Lecture notes: designing a small helical binder against an acetyltransferase

The target is an acetyltransferase from Phyllobacteriaceae.

Target sequence: MQIASKPRVRLASRQELDEIGGLVSDAFASLRPVLAPHIFEPYVNDARDIAGRWAKASVAVLEAEGQLVGTVTYYADAAFDRMGWPPGLAGLRTLAVAPSAQGRGYGRVLCEWCVLQARLQGSSGLALHTASFMTSACKLYESLGFERRPAHDLFASDVIGFDPALGDQQIIAYLLPLKQVESSHDR

Starting binder sequence: MSPEGKKKILEILKQSIKISGLEPTNAVVVEHLEKHIEKTTNPKIREVYQENYDKYKAELEKEQ

Structure prediction before any mutation:
Amino acid sequence: MQIASKPRVRLASRQELDEIGGLVSDAFASLRPVLAPHIFEPYVNDARDIAGRWAKASVAVLEAEGQLVGTVTYYADAAFDRMGWPPGLAGLRTLAVAPSAQGRGYGRVLCEWCVLQARLQGSSGLALHTASFMTSACKLYESLGFERRPAHDLFASDVIGFDPALGDQQIIAYLLPLKQVESSHDR
Amino acid sequence: MSPEGKKKILEILKQSIKISGLEPTNAVVVEHLEKHIEKTTNPKIREVYQENYDKYKAELEKEQ
């Protein structure tokens, strides 16, 4: 009997778009009781729309034991994420791990993959937003050296476009500053 | 780029290869360097990739 292969991160194929969208929906389903429906539905619909970001992002998946168990969207240019980041940064979005695979360090593996891509391309940092109540995700990011950037915090109403009097959700910004691989000042 | 910076980018590449579930043999490193050379838009980064490619390609050819 062949020993199961190690978990691995790879770029998604176009044939996997529906499967990845389903993985995102399943992973984010736990947000339904904690987010108002006018926030939850458009947020999950946007997050699962892998096809809509395909041309402007790198979509990665994590395979374990022949199954997709996680995904992340990586923007080489964070400006294409449309979350207000200045040029020179990479971006990370839609980090999702299947519920049955959570608690095994897979979110960290996917995040580390994004950090490696940002370093390889020479980005000055890796930027992301997350909901303020996502405490496990925040702890993960902080453990990897991500720092809060309150000046870049947003509200769901700013991103989705609804009347904030209906109830709103803070979306907090993190940045991992990256030292340039090139150490000279002649960049 | 400093010699230390050039070695650091190679170390990062090998980590990226390992996270993909592959062993960073000379053949795998060459293959991944080819992809980065094609994709990067930063000429200083491309030069580093090209230098490492030339080195690893030569080592790979010695193995054959």

Nothing here was measured in a laboratory: the structures, and every verdict on binding, are computational predictions.

The first candidate carries the edit S20E, in helix 1 of the binder. The calculation favors it, and the modelled interface improves. In the starting design, the S20 side chain hydrogen-bonds to the backbone of the target's V9, a strand residue. E20 gives up that bond and makes only light contact with the target's R8, V9 and W113. The likely gain is one of charge, since a negative side chain now sits near the positive R8. S20E is kept, and this becomes the working design.

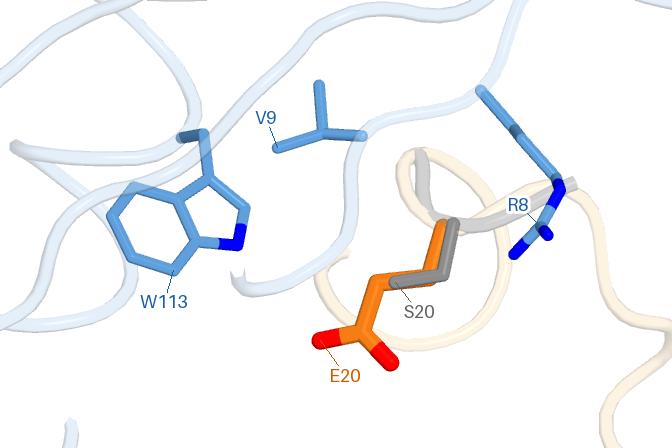
Close-up of S20E, with the old side chain in gray, the new one in orange and the target's R8, V9 and W113 in blue. Each close-up shows one of several predicted models, with close polar atoms joined by dashes; only those that persist from model to model count as bonds in the text.

The next candidate returns to the same position with E20N. Predicted affinity decreases sharply. E20 lies lightly against the target's R8, V9 and W113, whereas with N20 the model no longer settles on a placement it can trust. Asparagine is polar but uncharged, and shorter than glutamate, so a plausible reading is that polarity alone does not replace what E20 offers beside R8. The working design keeps E20.

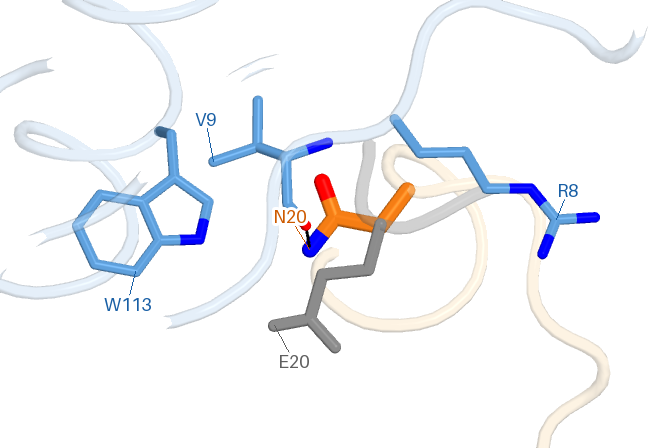
Close-up of E20N with the target's R8, V9 and W113.

Another candidate at this helix 1 position carries E20A. It is strongly disfavored by the calculation. The light contacts of E20 with the target's R8, V9 and W113 are again replaced by an uncertain placement. Alanine has neither charge nor any polar group in its side chain, which probably leaves little to hold this edge of the helix against the target. E20 stays.

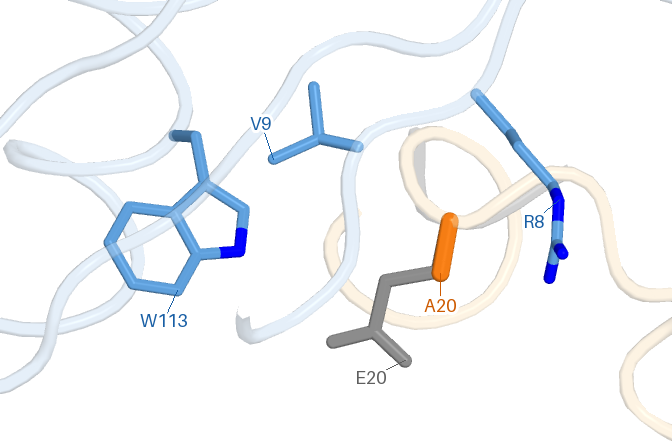
Close-up of E20A with the target's R8, V9 and W113.

The edit K7R comes next, also in helix 1. By the model, binding is essentially unchanged. K7 has no lasting contact with the target, and neither does R7. Both side chains are long and positively charged, so a swap between them away from the interface would be expected to matter little. The edit is not carried forward.

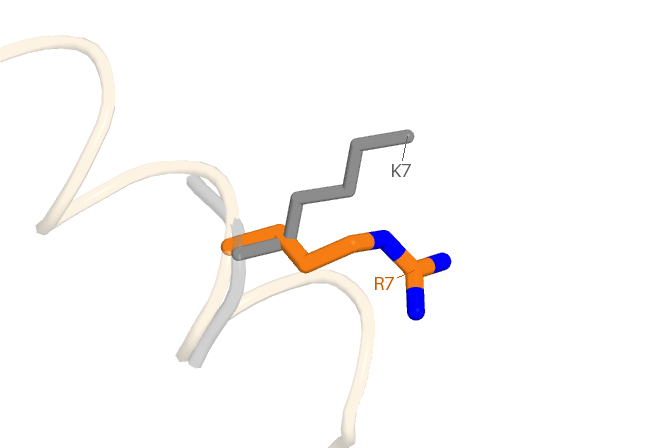
Close-up of K7R, where no target residue is close enough to be drawn.

This candidate joins two helix 1 edits, G5A/E20S. The modelled interface deteriorates. At position 5, a faint touch on the target's V181, a loop residue, becomes firmer packing by A5. At position 20, serine recovers its side-chain hydrogen bond to the backbone of V9, but the glutamate near R8 is gone. The added packing evidently does not make up for whatever is lost, though the pair alone cannot say which edit is responsible. The working design remains as it was.

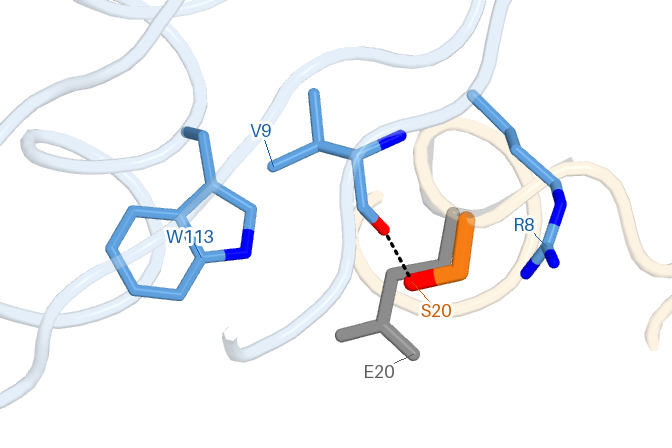
Close-up of E20S with the target's R8, V9 and W113.

Two neighbors in helix 1 change together in I12T/L13H. This pair is predicted to weaken binding. I12 packs on the target's R119 and L120, and L13 packs on L120; T12 and H13 keep those same partners. The contacts therefore do not show what goes wrong. One inference is that two greasy side chains suit the leucine surface of this target helix better than two more polar ones. Neither edit is adopted, and their effects cannot be separated.

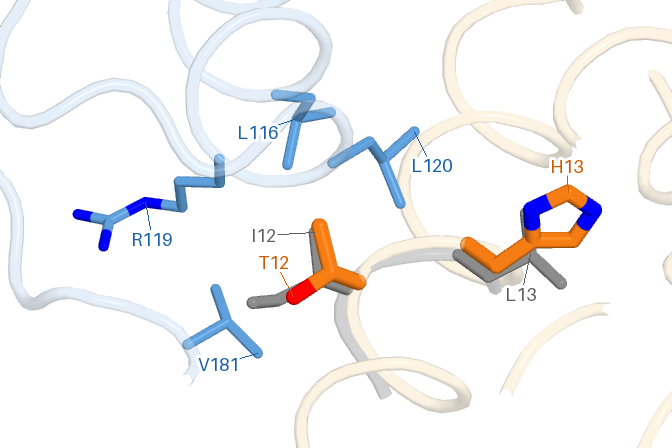
Close-up of I12T and L13H with the target's L116, R119, L120 and V181.

Now G5A is tried by itself. The calculation sees no real difference from the working design. G5 grazes the target's V181, and A5 does the same. A single added methyl group at the margin of the interface is a small change, and here it appears to buy nothing. The result also helps with the earlier G5A/E20S pair: since G5A alone is neutral, the loss there more likely comes from removing E20. G5 is retained.

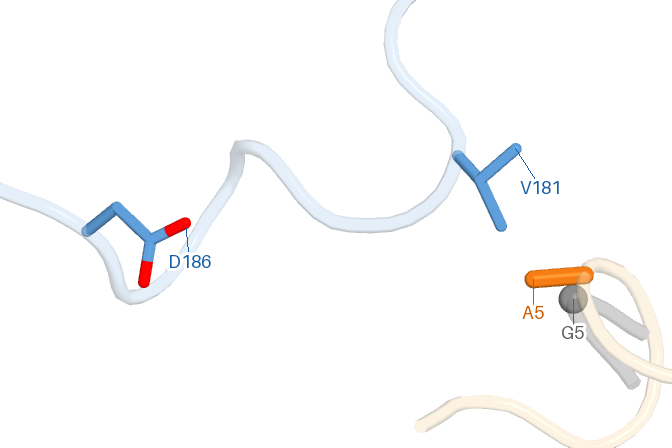
Close-up of G5A with the target's V181 and D186.

Position 20 is edited again, this time as E20K. The candidate is much less likely to bind, by the model. Where E20 makes light contact with the target's R8, V9 and W113, K20 leaves the complex without a confident placement. The edit reverses the side chain's charge, and a positive lysine near the positive R8 would be expected to repel it. The working design still carries E20.

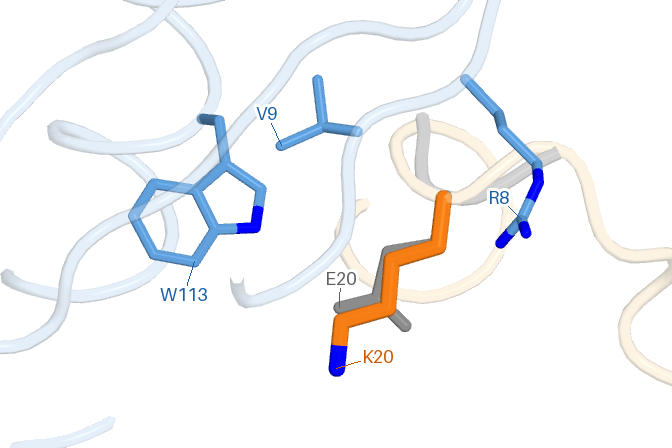
Close-up of E20K, laid onto the earlier design's pose, with the target's R8, V9 and W113.

The following candidate combines Q15A in helix 1 with K44R in helix 3. Predicted affinity decreases. A15 still packs on the target's L116, as Q15 does. K44 only brushes the target's E182, while R44 packs on it and forms salt bridges with E182 and D186. On contacts alone this looks like a gain, yet the verdict is the opposite, and nothing in the modelled interface explains why. It is a useful caution that a new salt bridge need not bring a better prediction. Both edits are dropped, with the blame undivided.

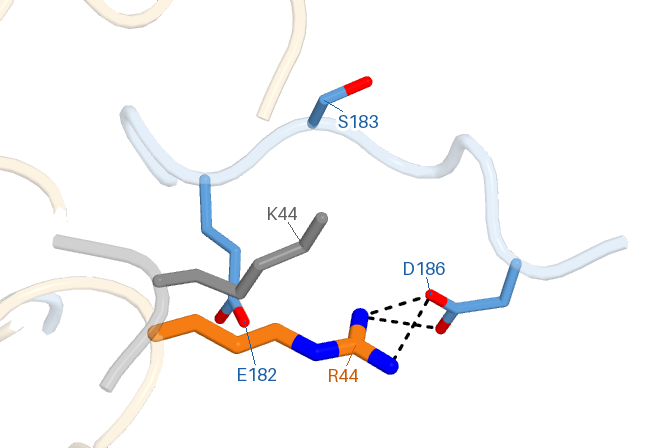
Close-up of K44R with the target's E182, S183 and D186.

L13F places an aromatic ring in helix 1. The calculation disfavors it strongly. L13 packs on the target's L120, and F13 does too, so the partner is unchanged and the contacts do not account for the size of the drop. Phenylalanine is bulkier than leucine, and it may simply be too large for the space beside L120. L13 is kept.

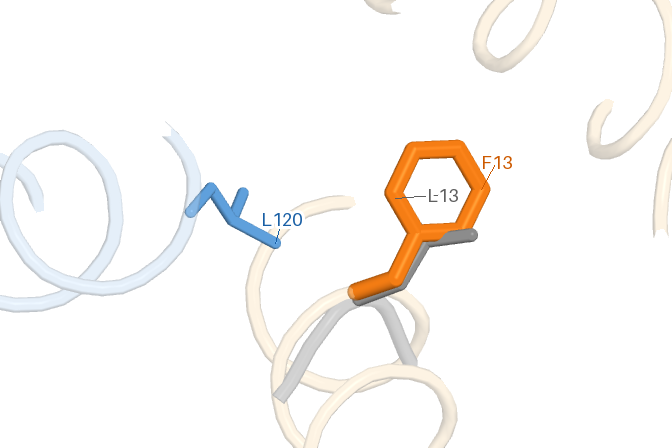
Close-up of L13F with the target's L120.

The next pair is H32F/T40A, with one edit in helix 2 and the other in a loop. The modelled interface improves. Neither H32 nor T40 has a steady contact with the target, and the same is true of F32 and A40. The benefit therefore has no visible source at the interface. It might arise within the binder itself, but that is a guess, and nothing shows which edit matters. Both are carried forward, so the working design now has E20, F32 and A40.

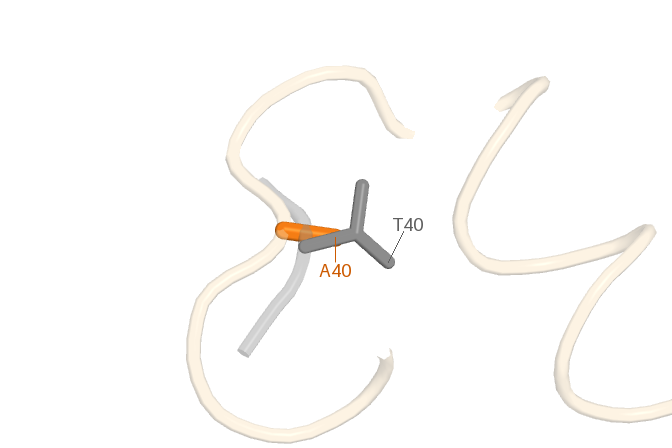
Close-up of T40A, where no target residue is close enough to be drawn.

I19T in helix 1 is paired with K44H in helix 3. Binding is predicted to weaken greatly. I19 packs on the target's V109, E112, W113 and L116, and its backbone hydrogen-bonds with the backbone of V9. K44 has no steady target contact in this working design. With both edits, the model finds no placement it trusts. Threonine is smaller and more polar than isoleucine, so a loss of greasy packing at position 19 is the natural suspect, though K44H cannot be excluded. The working design is unchanged.

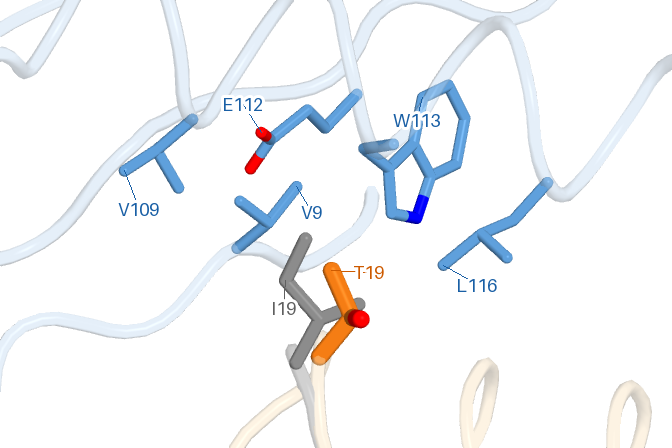
Close-up of I19T, laid onto the earlier design's pose, with the target's V9, V109, E112, W113 and L116.

I12L/L13M swaps greasy side chains for other greasy ones in helix 1. Even so, the candidate is far less likely to bind, by the model. L12 keeps the packing of I12 on the target's R119 and L120. M13, however, only skims L120, where L13 packs firmly, and the binder's H36 in helix 2 loses its own packing on L120. Being hydrophobic is apparently not enough here; the shape of the side chain seems to count as well. The edits came together, so neither can be singled out, and both are left behind.

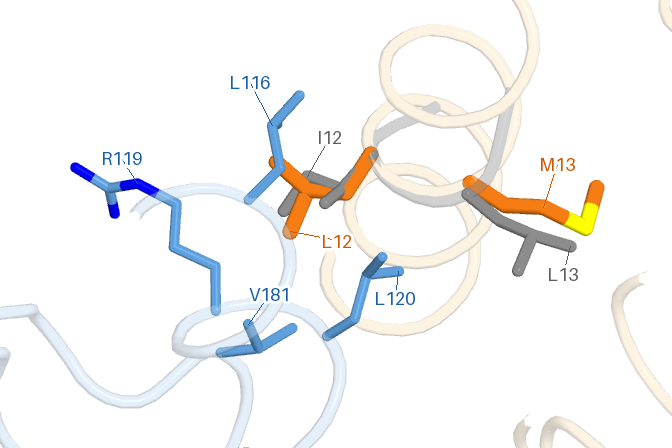
Close-up of I12L and L13M with the target's L116, R119, L120 and V181.

L13A tests the same helix 1 position with a much smaller side chain. Predicted affinity falls steeply. The packing of L13 on the target's L120 shrinks to a slight touch, and the whole binder shifts in its predicted placement. M1 and I9 also lose their packing on V181. Alanine is probably too small to fill the space that leucine occupies against L120. L13 remains in the working design.

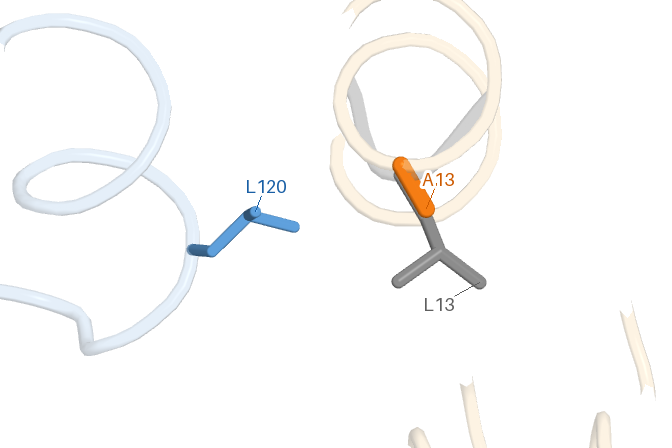
Close-up of L13A with the target's L120.

Here E20D in helix 1 is joined by Y49Q in helix 3. The calculation strongly disfavors the pair. In the current working design, E20 packs on the target's V9 and hydrogen-bonds with W113, and the Y49 side chain hydrogen-bonds to the backbone of L120. With D20 and Q49, no reliable placement remains. Aspartate keeps the negative charge but is shorter, so if position 20 is at fault, charge without reach is insufficient. Y49Q could equally be involved. Neither edit is taken up.

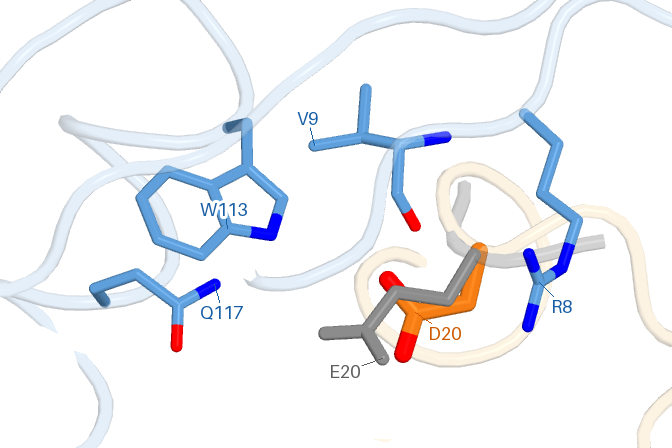
Close-up of E20D with the target's R8, V9, W113 and Q117.

Y49L changes the helix 3 position alone. It is predicted to strengthen binding by a large margin. The hydrogen bond from the Y49 side chain to the backbone of the target's L120 disappears, and L49 merely grazes that residue. Elsewhere, the backbones of T41 and N42, in a binder loop, now form hydrogen bonds with the backbone of the target's Q121, and N42 packs on G122. A greasy leucine near L120 may suit the site better than a polar hydroxyl, and the new loop contacts plausibly add to the gain. Y49L joins E20, F32 and A40 in the working design.

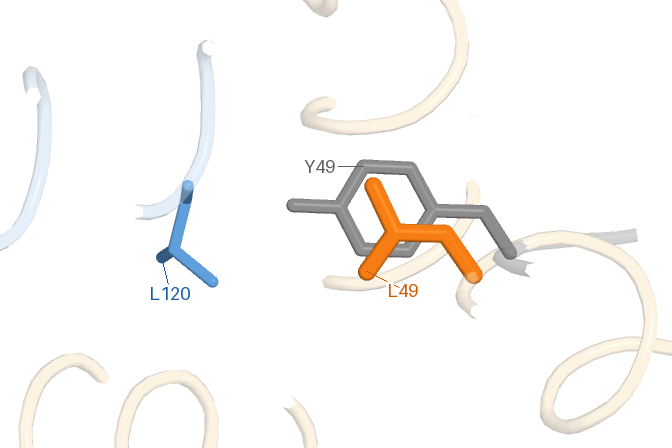
Close-up of Y49L with the target's L120.

This candidate carries E20S in helix 1 and A40Y in the loop. The modelled interface deteriorates. S20 trades the packing on V9 and the hydrogen bond with W113 for a side-chain hydrogen bond to the backbone of V9. Y40 looks productive: it packs on the target's L120 and hydrogen-bonds to Q117, where A40 had only light contact with L120 and Q121. I45 also gains packing on L120. Against this, H36 loses its packing on L120, and the backbone pairing of T41 and N42 with Q121 breaks, although T41 finds other hydrogen bonds to Q121. New contacts here seem to come at the cost of existing ones, and the two edits cannot be told apart. Neither is kept.

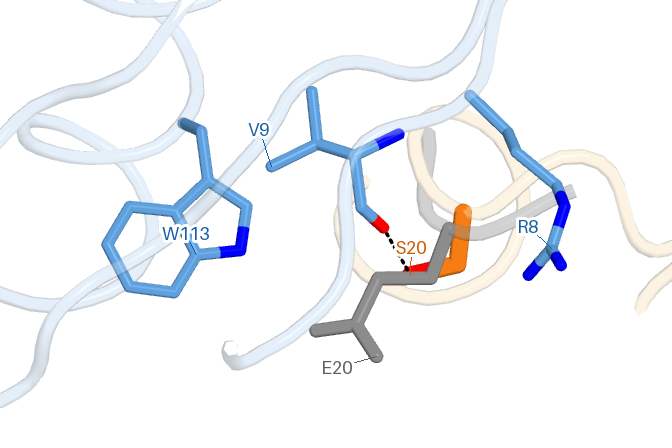
Close-up of E20S with the target's R8, V9 and W113.

The best design overall is therefore the one that carries S20E, H32F, T40A and Y49L. The calculation favors it by a wide margin over the starting binder, and its modelled interface is confident.

Final binder sequence: MSPEGKKKILEILKQSIKIEGLEPTNAVVVEFLEKHIEKATNPKIREVLQENYDKYKAELEKEQ

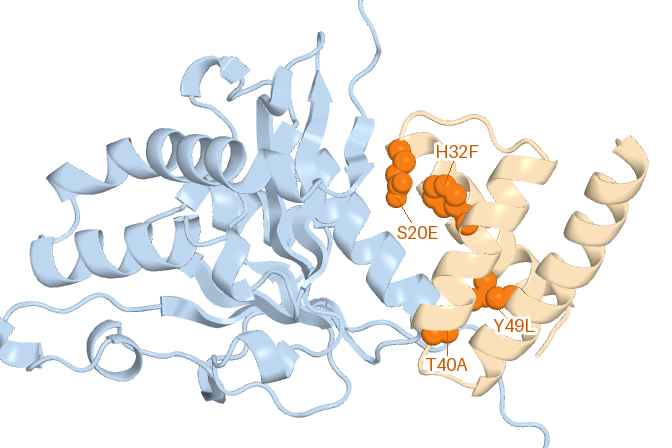
The whole final complex, with the target in pale blue, the binder in pale orange, and the side chains that differ from the start as orange spheres.

What does this target want from a binder? The predictions favor a greasy face on helix 1, laid against the target helix that holds W113, L116 and L120. Position 13 calls for leucine: alanine and phenylalanine, each tried alone, are both strongly disfavored, which suggests a space that punishes too little bulk and too much. Isoleucine is the safe choice at 12 and 19, but its alternatives were tested only alongside other edits, so that advice is more tentative.

Position 20, near R8, V9 and W113, wants glutamate. Serine, asparagine, alanine and lysine all do worse there, and aspartate fares badly in a pair. A side chain both negative and long enough is the simplest reading. At position 49, leucine is predicted to be much better than tyrosine, even though it gives up a hydrogen bond. The loop at T41 and N42 should be left free to pair with the backbone of Q121.

The things to avoid are a positive or shortened side chain at 20, a resized one at 13, and edits that win a new contact while disturbing established ones. Changes at 5 and 7 appear neutral. The benefit of H32F/T40A is real only in the sense that the model reports it; its cause, and the share due to each edit, remain open.